# Mutating a helical minibinder against a bacterial nucleotidyltransferase

The target was a bacterial nucleotidyltransferase, possibly a single domain of it, and the binder was a 68-residue helical miniprotein.

Target sequence: MSTVISLAAAIKRLSSHADDLRRQGIAHAAVFGSIVRGEARTDSDIDVLVDLDPDAELTLLDYVTLQSRLEEILCFPVDMVNRKTLKPFLRDNIIAEAVNAF

Starting design: SELERMFEELYKALYYLSDEDAKKLLRIAKTYLKIKDSITKKEAEKMRKELKEIMESAKKAEEEAENQ

The predicted pose of the binder on its target:
Amino acid sequence: MSTVISLAAAIKRLSSHADDLRRQGIAHAAVFGSIVRGEARTDSDIDVLVDLDPDAELTLLDYVTLQSRLEEILCFPVDMVNRKTLKPFLRDNIIAEAVNAF
Amino acid sequence: SELERMFEELYKALYYLSDEDAKKLLRIAKTYLKIKDSITKKEAEKMRKELKEIMESAKKAEEEAENQ
């Protein structure tokens, strides 16, 4: 049995944790990708676009900890993507479809 | 530790990693966080080898970019 989280549920879970996530270095978070386009499969990761607080000076291990935290919040595997490192080719499409949680 | 230094070196070089290598780096780092308190010599050496391979691939890509 497999279930795909709804977009609305994903957004609500992220926004209800916004203050904690901001304290950990995530200034903004949005959902994009297959879940937004209605194309998600049971083996799909949830794509989360984040703006990271530049003053946080996050290490790689901090980044992975945040991604794991998002997976705990959403109860699904998460592919966390930093807006600043998006390649220009993909940026316009991702930004256009992204749905802000906070 | 040497693994943590390698993680940070690769994080600074993230721009030069392929999407596949970037995902592999994150997977290795996630595993490291899960087992670091009980990591064996064998597990640490395997991680060092994998990270070294990614570092070599990133160095080649950086050199090719500089020659263009």
């Amino acid at each position: 049995m497999s279930t795909v989280i709804s977009l609305a549920a994903a957004i609500k879970r992220l926004s209800s944790h916004a203050d904690d996530l901001r304290r950990q270095g995530i200034a903004h978070a949005a959902v994009f990708g297959s879940i937004v386009r209605g194309e998600a499969r049971t083996d799909s990761d949830i794509d989360v676009l984040v703006d990271l607080d530049p003053d946080a000076e996050l290490t790689l291990l901090d980044y992975v900890t945040l991604q794991s935290r998002l997976e705990e919040i959403l109860c699904f595997p998460v592919d966390m993507v930093n807006r600043k490192t998006l390649k220009p080719f993909l940026r316009d499409n991702i930004i256009a479809e992204a749905v802000n949680a906070f | 530790s040497e693994l943590e230094r390698m993680f940070e070196e690769l994080y600074k070089a993230l721009y030069y990693l392929s999407d596949e290598d970037a995902k592999k780096l994150l997977r290795i780092a996630k595993t490291y966080l899960k087992i670091k308190d009980s990591i064996t010599k064998k597990e640490a050496e395997k991680m060092r080898k994998e990270l070294k391979e990614i570092m070599e691939s990133a160095k080649k890509a950086e050199e090719e970019a500089e020659n263009q």

All structures and binding effects described here were computed, and only experiments could confirm them.

The starting design laid its first two helices against the target helix bearing Leu60, Leu61, Tyr63 and Val64. The binder's Phe7, Tyr11, Leu25 and Ala29 surrounded Leu60, while Glu4, Phe7, Tyr32 and Leu33 met Leu61. Binder Leu26 rested on Tyr63, and Lys30 and Leu33 on Val64. Two polar links completed the interface: binder Glu8 hydrogen-bonded to the Leu60 backbone, and Lys30 formed a salt bridge with target Glu71.

Every mutation below was in the binder. Each variant was built from and compared with the current lead, the best design up to that point.

## K23R/L33I

With K23R/L33I, predicted affinity fell. Arg23 lost the faint contact that lysine had made with target Asp79, while Ile33 still packed against target Leu61 and Val64. Isoleucine's β-branch may suit the helix less well, but these small contact changes did not clearly explain the decline.

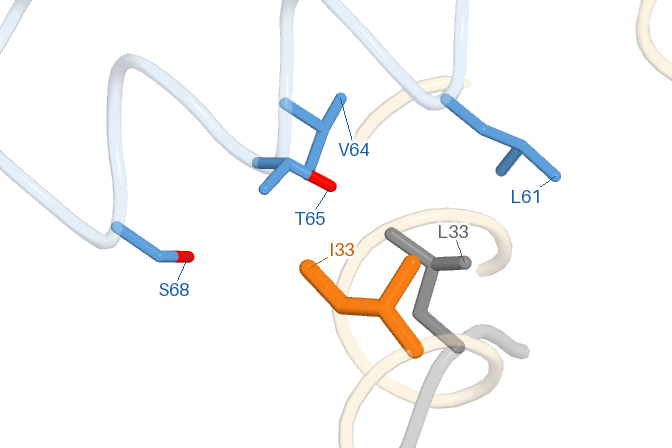
L33I near target Leu61, Val64, Thr65 and Ser68, with the old side chain gray, the new one orange and target residues blue. Only one of the repeated predictions is pictured each time, with dashes for its possible hydrogen bonds; the text counts only contacts that most of the models share.

## L14M/A65E

L14M/A65E was predicted to be beneficial and became the current lead. Neither original residue had touched the target steadily. The flexible Met14 just reached target Leu60, and Glu65, in the third helix, made no lasting contact, so the source of the gain was unclear.

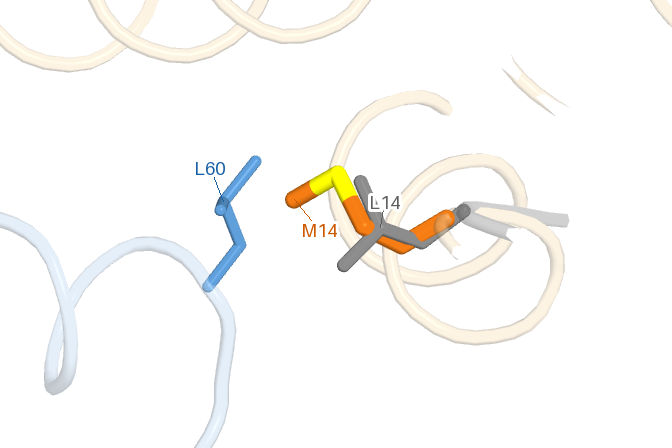
L14M beside target Leu60.

## F7I/L33F

Predicted affinity fell sharply with F7I/L33F, and no reliable binding pose emerged. Phe7 and Leu33 had both packed against target Leu61. Removing a ring from one and adding it to the other preserved hydrophobicity but probably spoiled the fit.

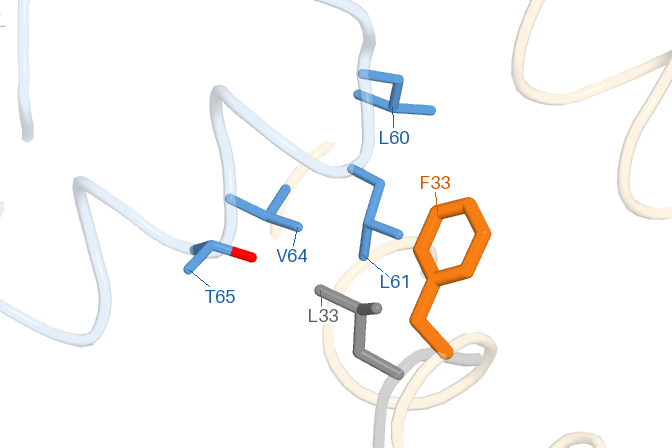
L33F with target Leu60, Leu61, Val64 and Thr65.

## F7Q/L25S

F7Q/L25S was predicted to diminish binding. Both original side chains had covered target Leu60, whereas neither polar replacement kept a steady contact, and the binder docked differently. Amide and hydroxyl groups are poor partners for leucine, a likely reason for the shift.

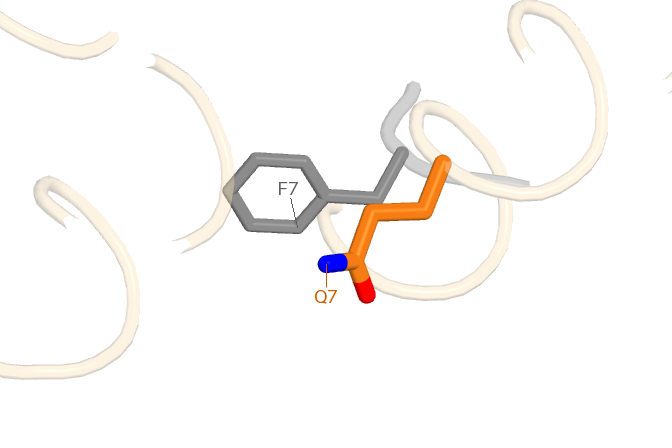
F7Q, with the old binder superimposed on the new pose and no target residue near enough to draw.

## Y11F/A29Y

The Y11F/A29Y variant was predicted to be deleterious. Phe11 kept tyrosine's contacts with target Thr59, Leu60 and Tyr63, and Tyr29 extended from Leu60 to Leu61 and Val64. Although new contacts formed elsewhere, binder Phe7 lost Leu61, Glu8 lost Thr59 and Leu25 lost Leu60. The bulky ring at position 29 may have wedged these neighbors away.

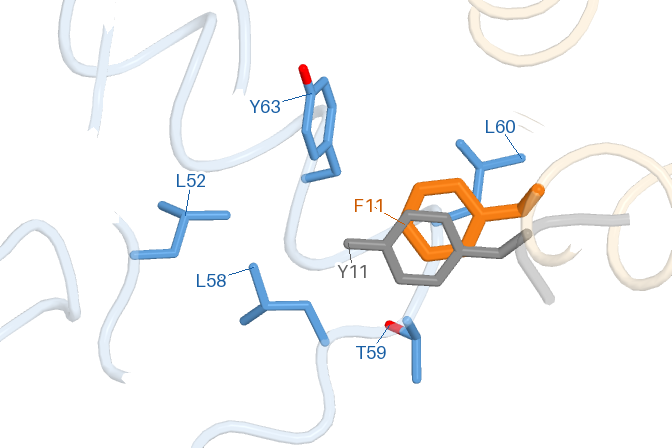
Y11F among target Leu52, Leu58, Thr59, Leu60 and Tyr63.

## Y32I/L33Y

Y32I/L33Y was predicted to diminish binding severely, leaving the pose uncertain. Both positions had packed against target Leu61. Isoleucine offered less surface than Tyr32, while tyrosine may have been too large for the space Leu33 had filled by Leu61 and Val64.

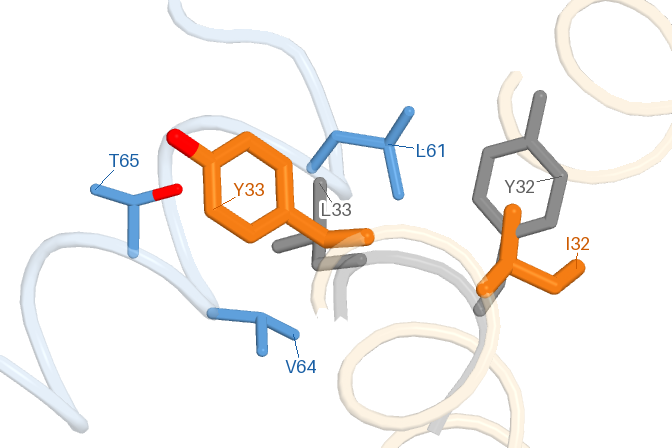
Y32I and L33Y overlaid on the earlier pose, near target Leu61, Val64 and Thr65.

## E4Q/E8Q

E4Q/E8Q was predicted to be neutral, so the current lead stayed. Gln4 only grazed target Leu61, while Gln8 packed on Thr59 and hydrogen-bonded to the Leu60 backbone. Binder Met14 also reached target Thr85, and Lys23 paired with Asp79. Neither glutamate's charge appeared essential.

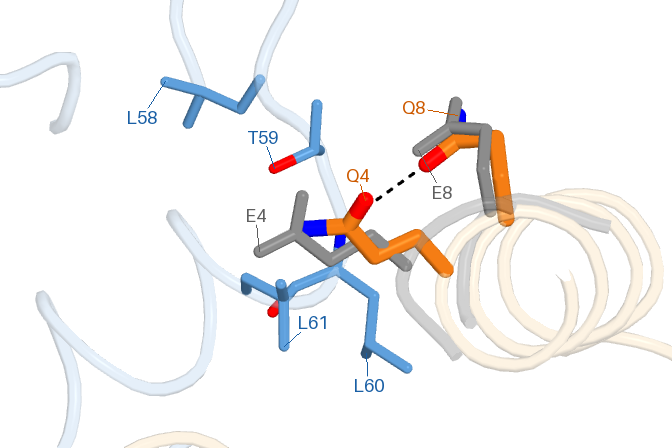
E4Q and E8Q beside target Leu58, Thr59, Leu60 and Leu61.

## L25H/L33I

For L25H/L33I, predicted affinity dropped steeply and no dependable pose was found. Ile33 had retained its packing in K23R/L33I, which casts suspicion on placing a polar histidine where Leu25 had met target Leu60. The two effects were not separated, however.

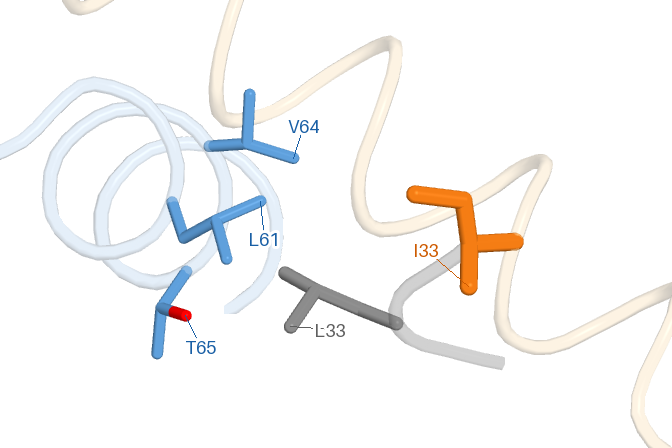
L33I overlaid on the earlier pose, near target Leu61, Val64 and Thr65.

## E8H/L25F

E8H/L25F was predicted to be strongly deleterious. His8 lost the contact with target Thr59. Phe25 still packed on Leu60, but binder Phe7 and Tyr32 both parted from Leu61. New polar links to target Leu58 and Asp79 apparently could not make up for the lost packing.

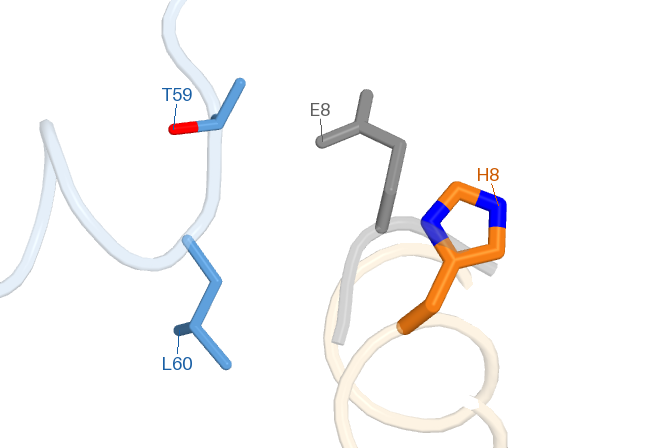
E8H next to target Thr59 and Leu60.

## K30L/L33G

Predicted affinity declined with K30L/L33G. Leu30 stayed on target Val64 but, being uncharged, gave up the salt bridge to Glu71. Gly33 had no side chain to cover Leu61 and Val64, a loss that binder Ala29's new contact with Val64 seemingly did not offset.

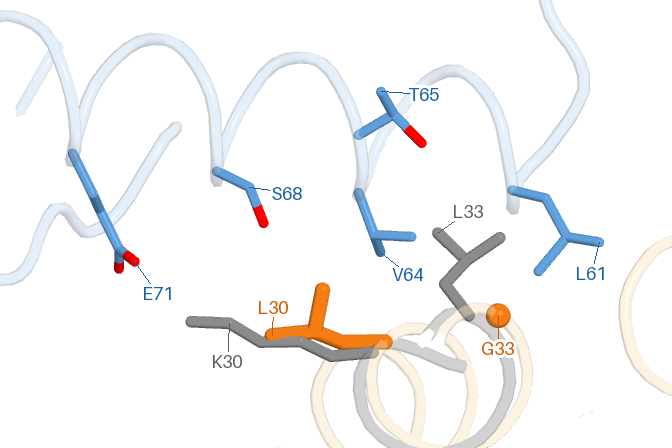
K30L and L33G facing target Leu61, Val64, Thr65, Ser68 and Glu71.

## E4V/K30S

E4V/K30S left predicted affinity about unchanged and was not carried forward. Val4 lost target Leu61, and Ser30 lost both Val64 and Glu71. Because the binder adopted a different pose, the result did not show that those contacts were dispensable in the original one.

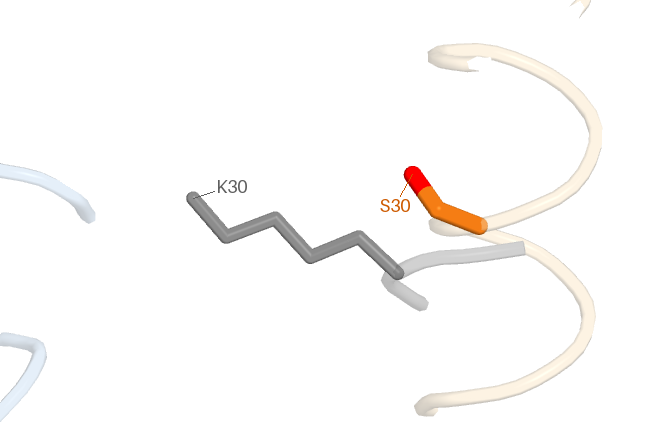
K30S, with the old binder superimposed on the new pose and no target residue within drawing range.

## A29R/K30V

A29R/K30V was predicted to weaken binding greatly, and the binder could not be placed with certainty. Arginine put a long, charged side chain where alanine had met target Leu60, and valine could not pair with Glu71. Either change could have been responsible.

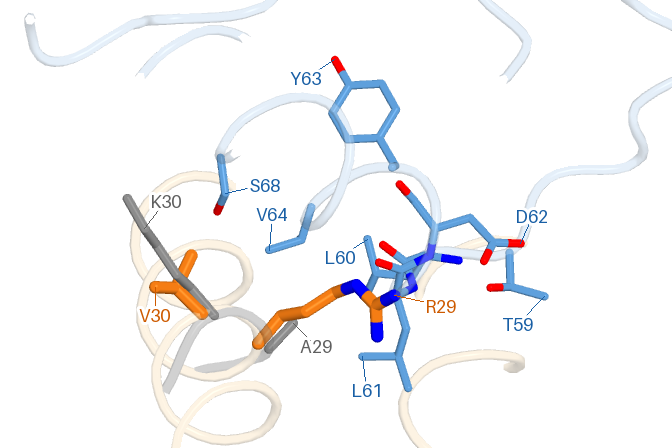
A29R and K30V overlaid on the earlier pose, along target residues Thr59 to Val64 and Ser68.

## E4D/K30L

Predicted affinity fell heavily for E4D/K30L, again without a trustworthy pose. Aspartate offered less carbon chain to lay against target Leu61, and leucine removed the charge that had paired with Glu71. Weakening both contacts at once may have unsettled the interface.

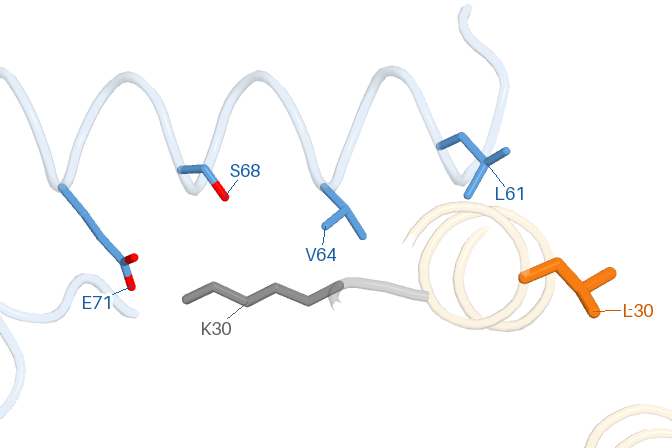
K30L overlaid on the earlier pose, near target Leu61, Val64, Ser68 and Glu71.

## Y11F/A29G

Y11F/A29G was predicted to boost binding and became the current lead. Phe11 preserved the ring's contacts, and Gly29 lightly touched target Leu60, Leu61 and Val64. Binder Tyr15 gained packing on target Thr85, and Lys23 formed a salt bridge with Asp79.

This variant differed from Y11F/A29Y only at position 29, so glycine was clearly preferred to tyrosine there. Glycine usually costs helix stability, but here it may have let the helices approach more closely. Its advantage over alanine could not be separated from the effect of Y11F.

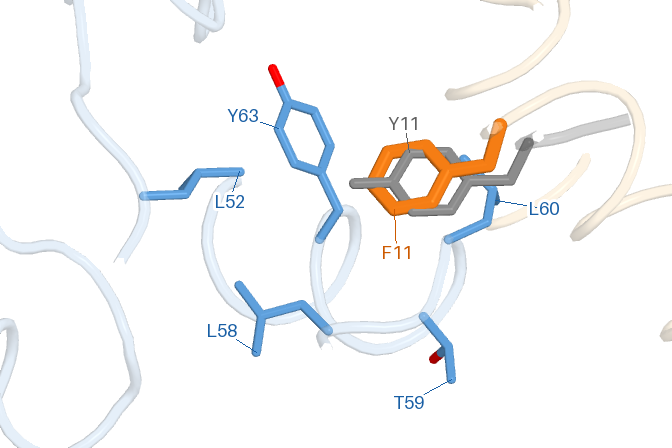
Y11F surrounded by target Leu52, Leu58, Thr59, Leu60 and Tyr63.

## Y15N/L33N

The Y15N/L33N pair was predicted to be highly deleterious. Tyr15 had packed on target Thr85 and Lys87, with a backbone hydrogen bond to the latter, but Asn15 kept only Thr85. Asn33 still touched Leu61 and hydrogen-bonded to its backbone, yet lost Val64. The small amides probably buried too little nonpolar surface.

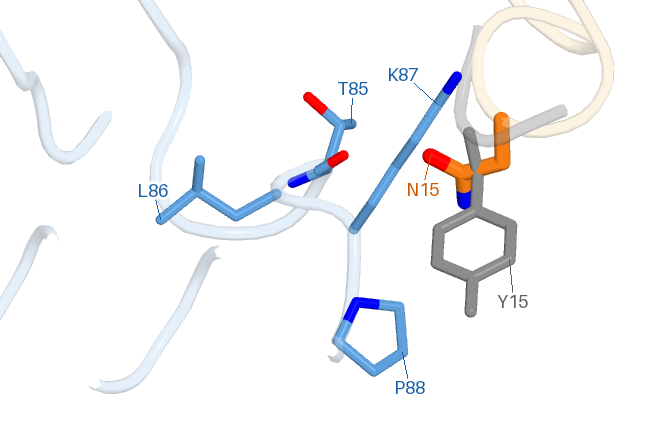
Y15N by target Thr85, Leu86, Lys87 and Pro88.

## F7L/L25M

With F7L/L25M, predicted affinity fell a long way. Both new residues packed on target Leu60, but Leu7 no longer reached Leu61. Binder Glu8 gained packing on Leu60, while Tyr15 lost its Thr85 contact and its hydrogen bond to Lys87. Even conservative changes here seemed to disturb distant contacts.

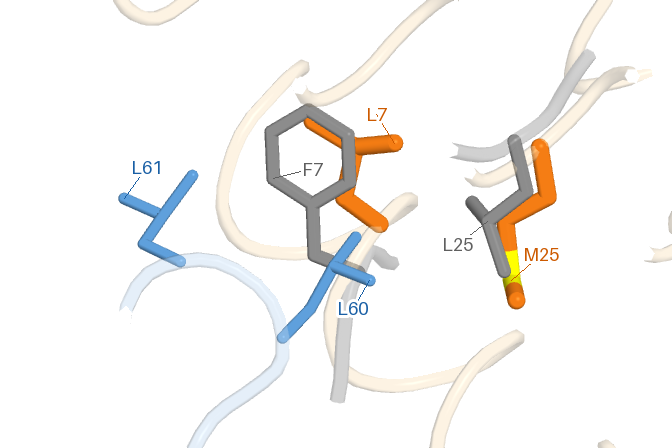
F7L and L25M against target Leu60 and Leu61.

## E8N/D19K

Predicted affinity rose with E8N/D19K, which became the current lead. Asn8 retained the packing on target Thr59 and the hydrogen bond to the Leu60 backbone. Binder Asp19 had sat close to target Asp79, whereas Lys19 brought an opposite charge, though it made only slight contact. Relief of repulsion was a plausible but unisolated cause. Binder Glu4 also gained packing on Leu61, and Phe11 on Leu58.

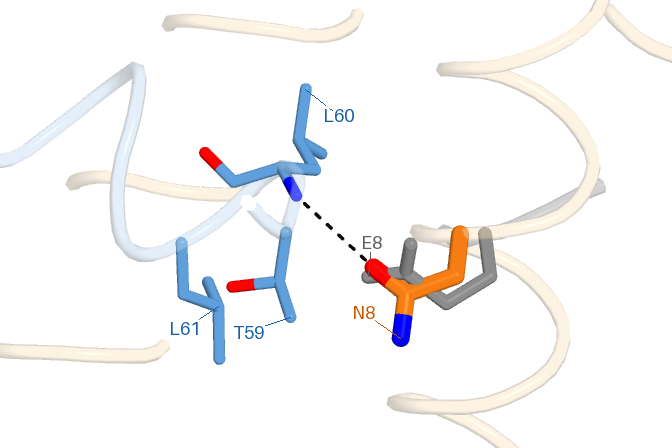
E8N alongside target Thr59, Leu60 and Leu61.

## N8T/L26N

N8T/L26N was predicted to diminish binding markedly. Thr8 lost both of asparagine's interactions, perhaps for lack of reach. Asn26 traded leucine's packing on target Tyr63 for glancing contacts with Leu60, Tyr63, Val64 and Gln67. Binder Glu4 also lost Leu61, and Lys23 its salt bridge to Asp79.

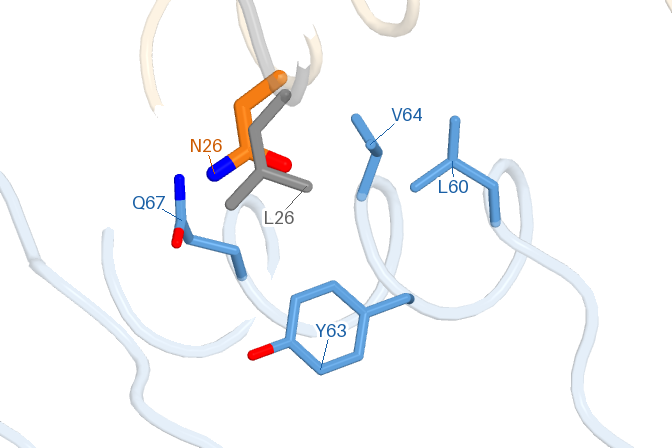
L26N near target Leu60, Tyr63, Val64 and Gln67.

## L14M/A65E/Y11F/A29G/E8N/D19K

The best design combined these six mutations. It was predicted to bind far better than the starting design, with a confidently modelled interface in which binder Glu65 now formed a salt bridge with target Lys87.

Final design: SELERMFNELFKAMYYLSKEDAKKLLRIGKTYLKIKDSITKKEAEKMRKELKEIMESAKKAEEEEENQ

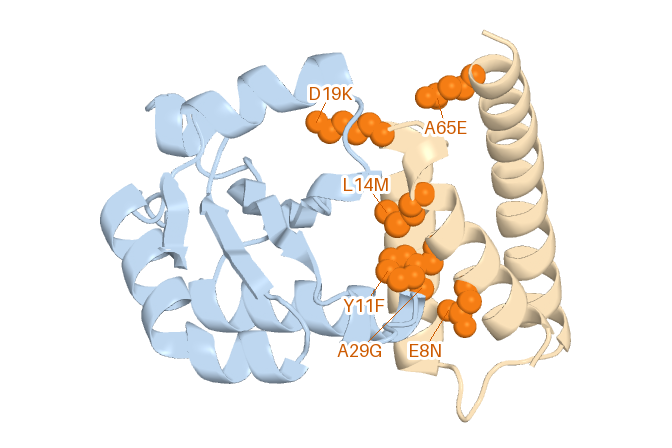
The final complex, with the target pale blue, the binder pale orange and mutated side chains as orange spheres.

## What the predictions favor

The predictions favored closely fitted hydrophobic packing around target Leu60, Leu61, Tyr63 and Val64. The binder supplied it with aromatic rings at positions 7, 11 and 32 and leucines at 25, 26 and 33. Every variant that changed position 7, 25 or 33 lost predicted affinity, even with nonpolar replacements, though each carried two mutations. Position 29 was best kept very small.

Around this core, the models favored a side chain at position 8 able to hydrogen-bond to the Leu60 backbone, as asparagine, glutamine and glutamate did, and Tyr15 against target Thr85 and Lys87. Complementary charges lined the rim: binder Lys19 and Lys23 near Asp79, Lys30 with Glu71, and Glu65 with Lys87. The features to avoid, on these predictions, were polar or reshaped side chains in the core, bulk at position 29 and, more tentatively, an acidic residue facing Asp79.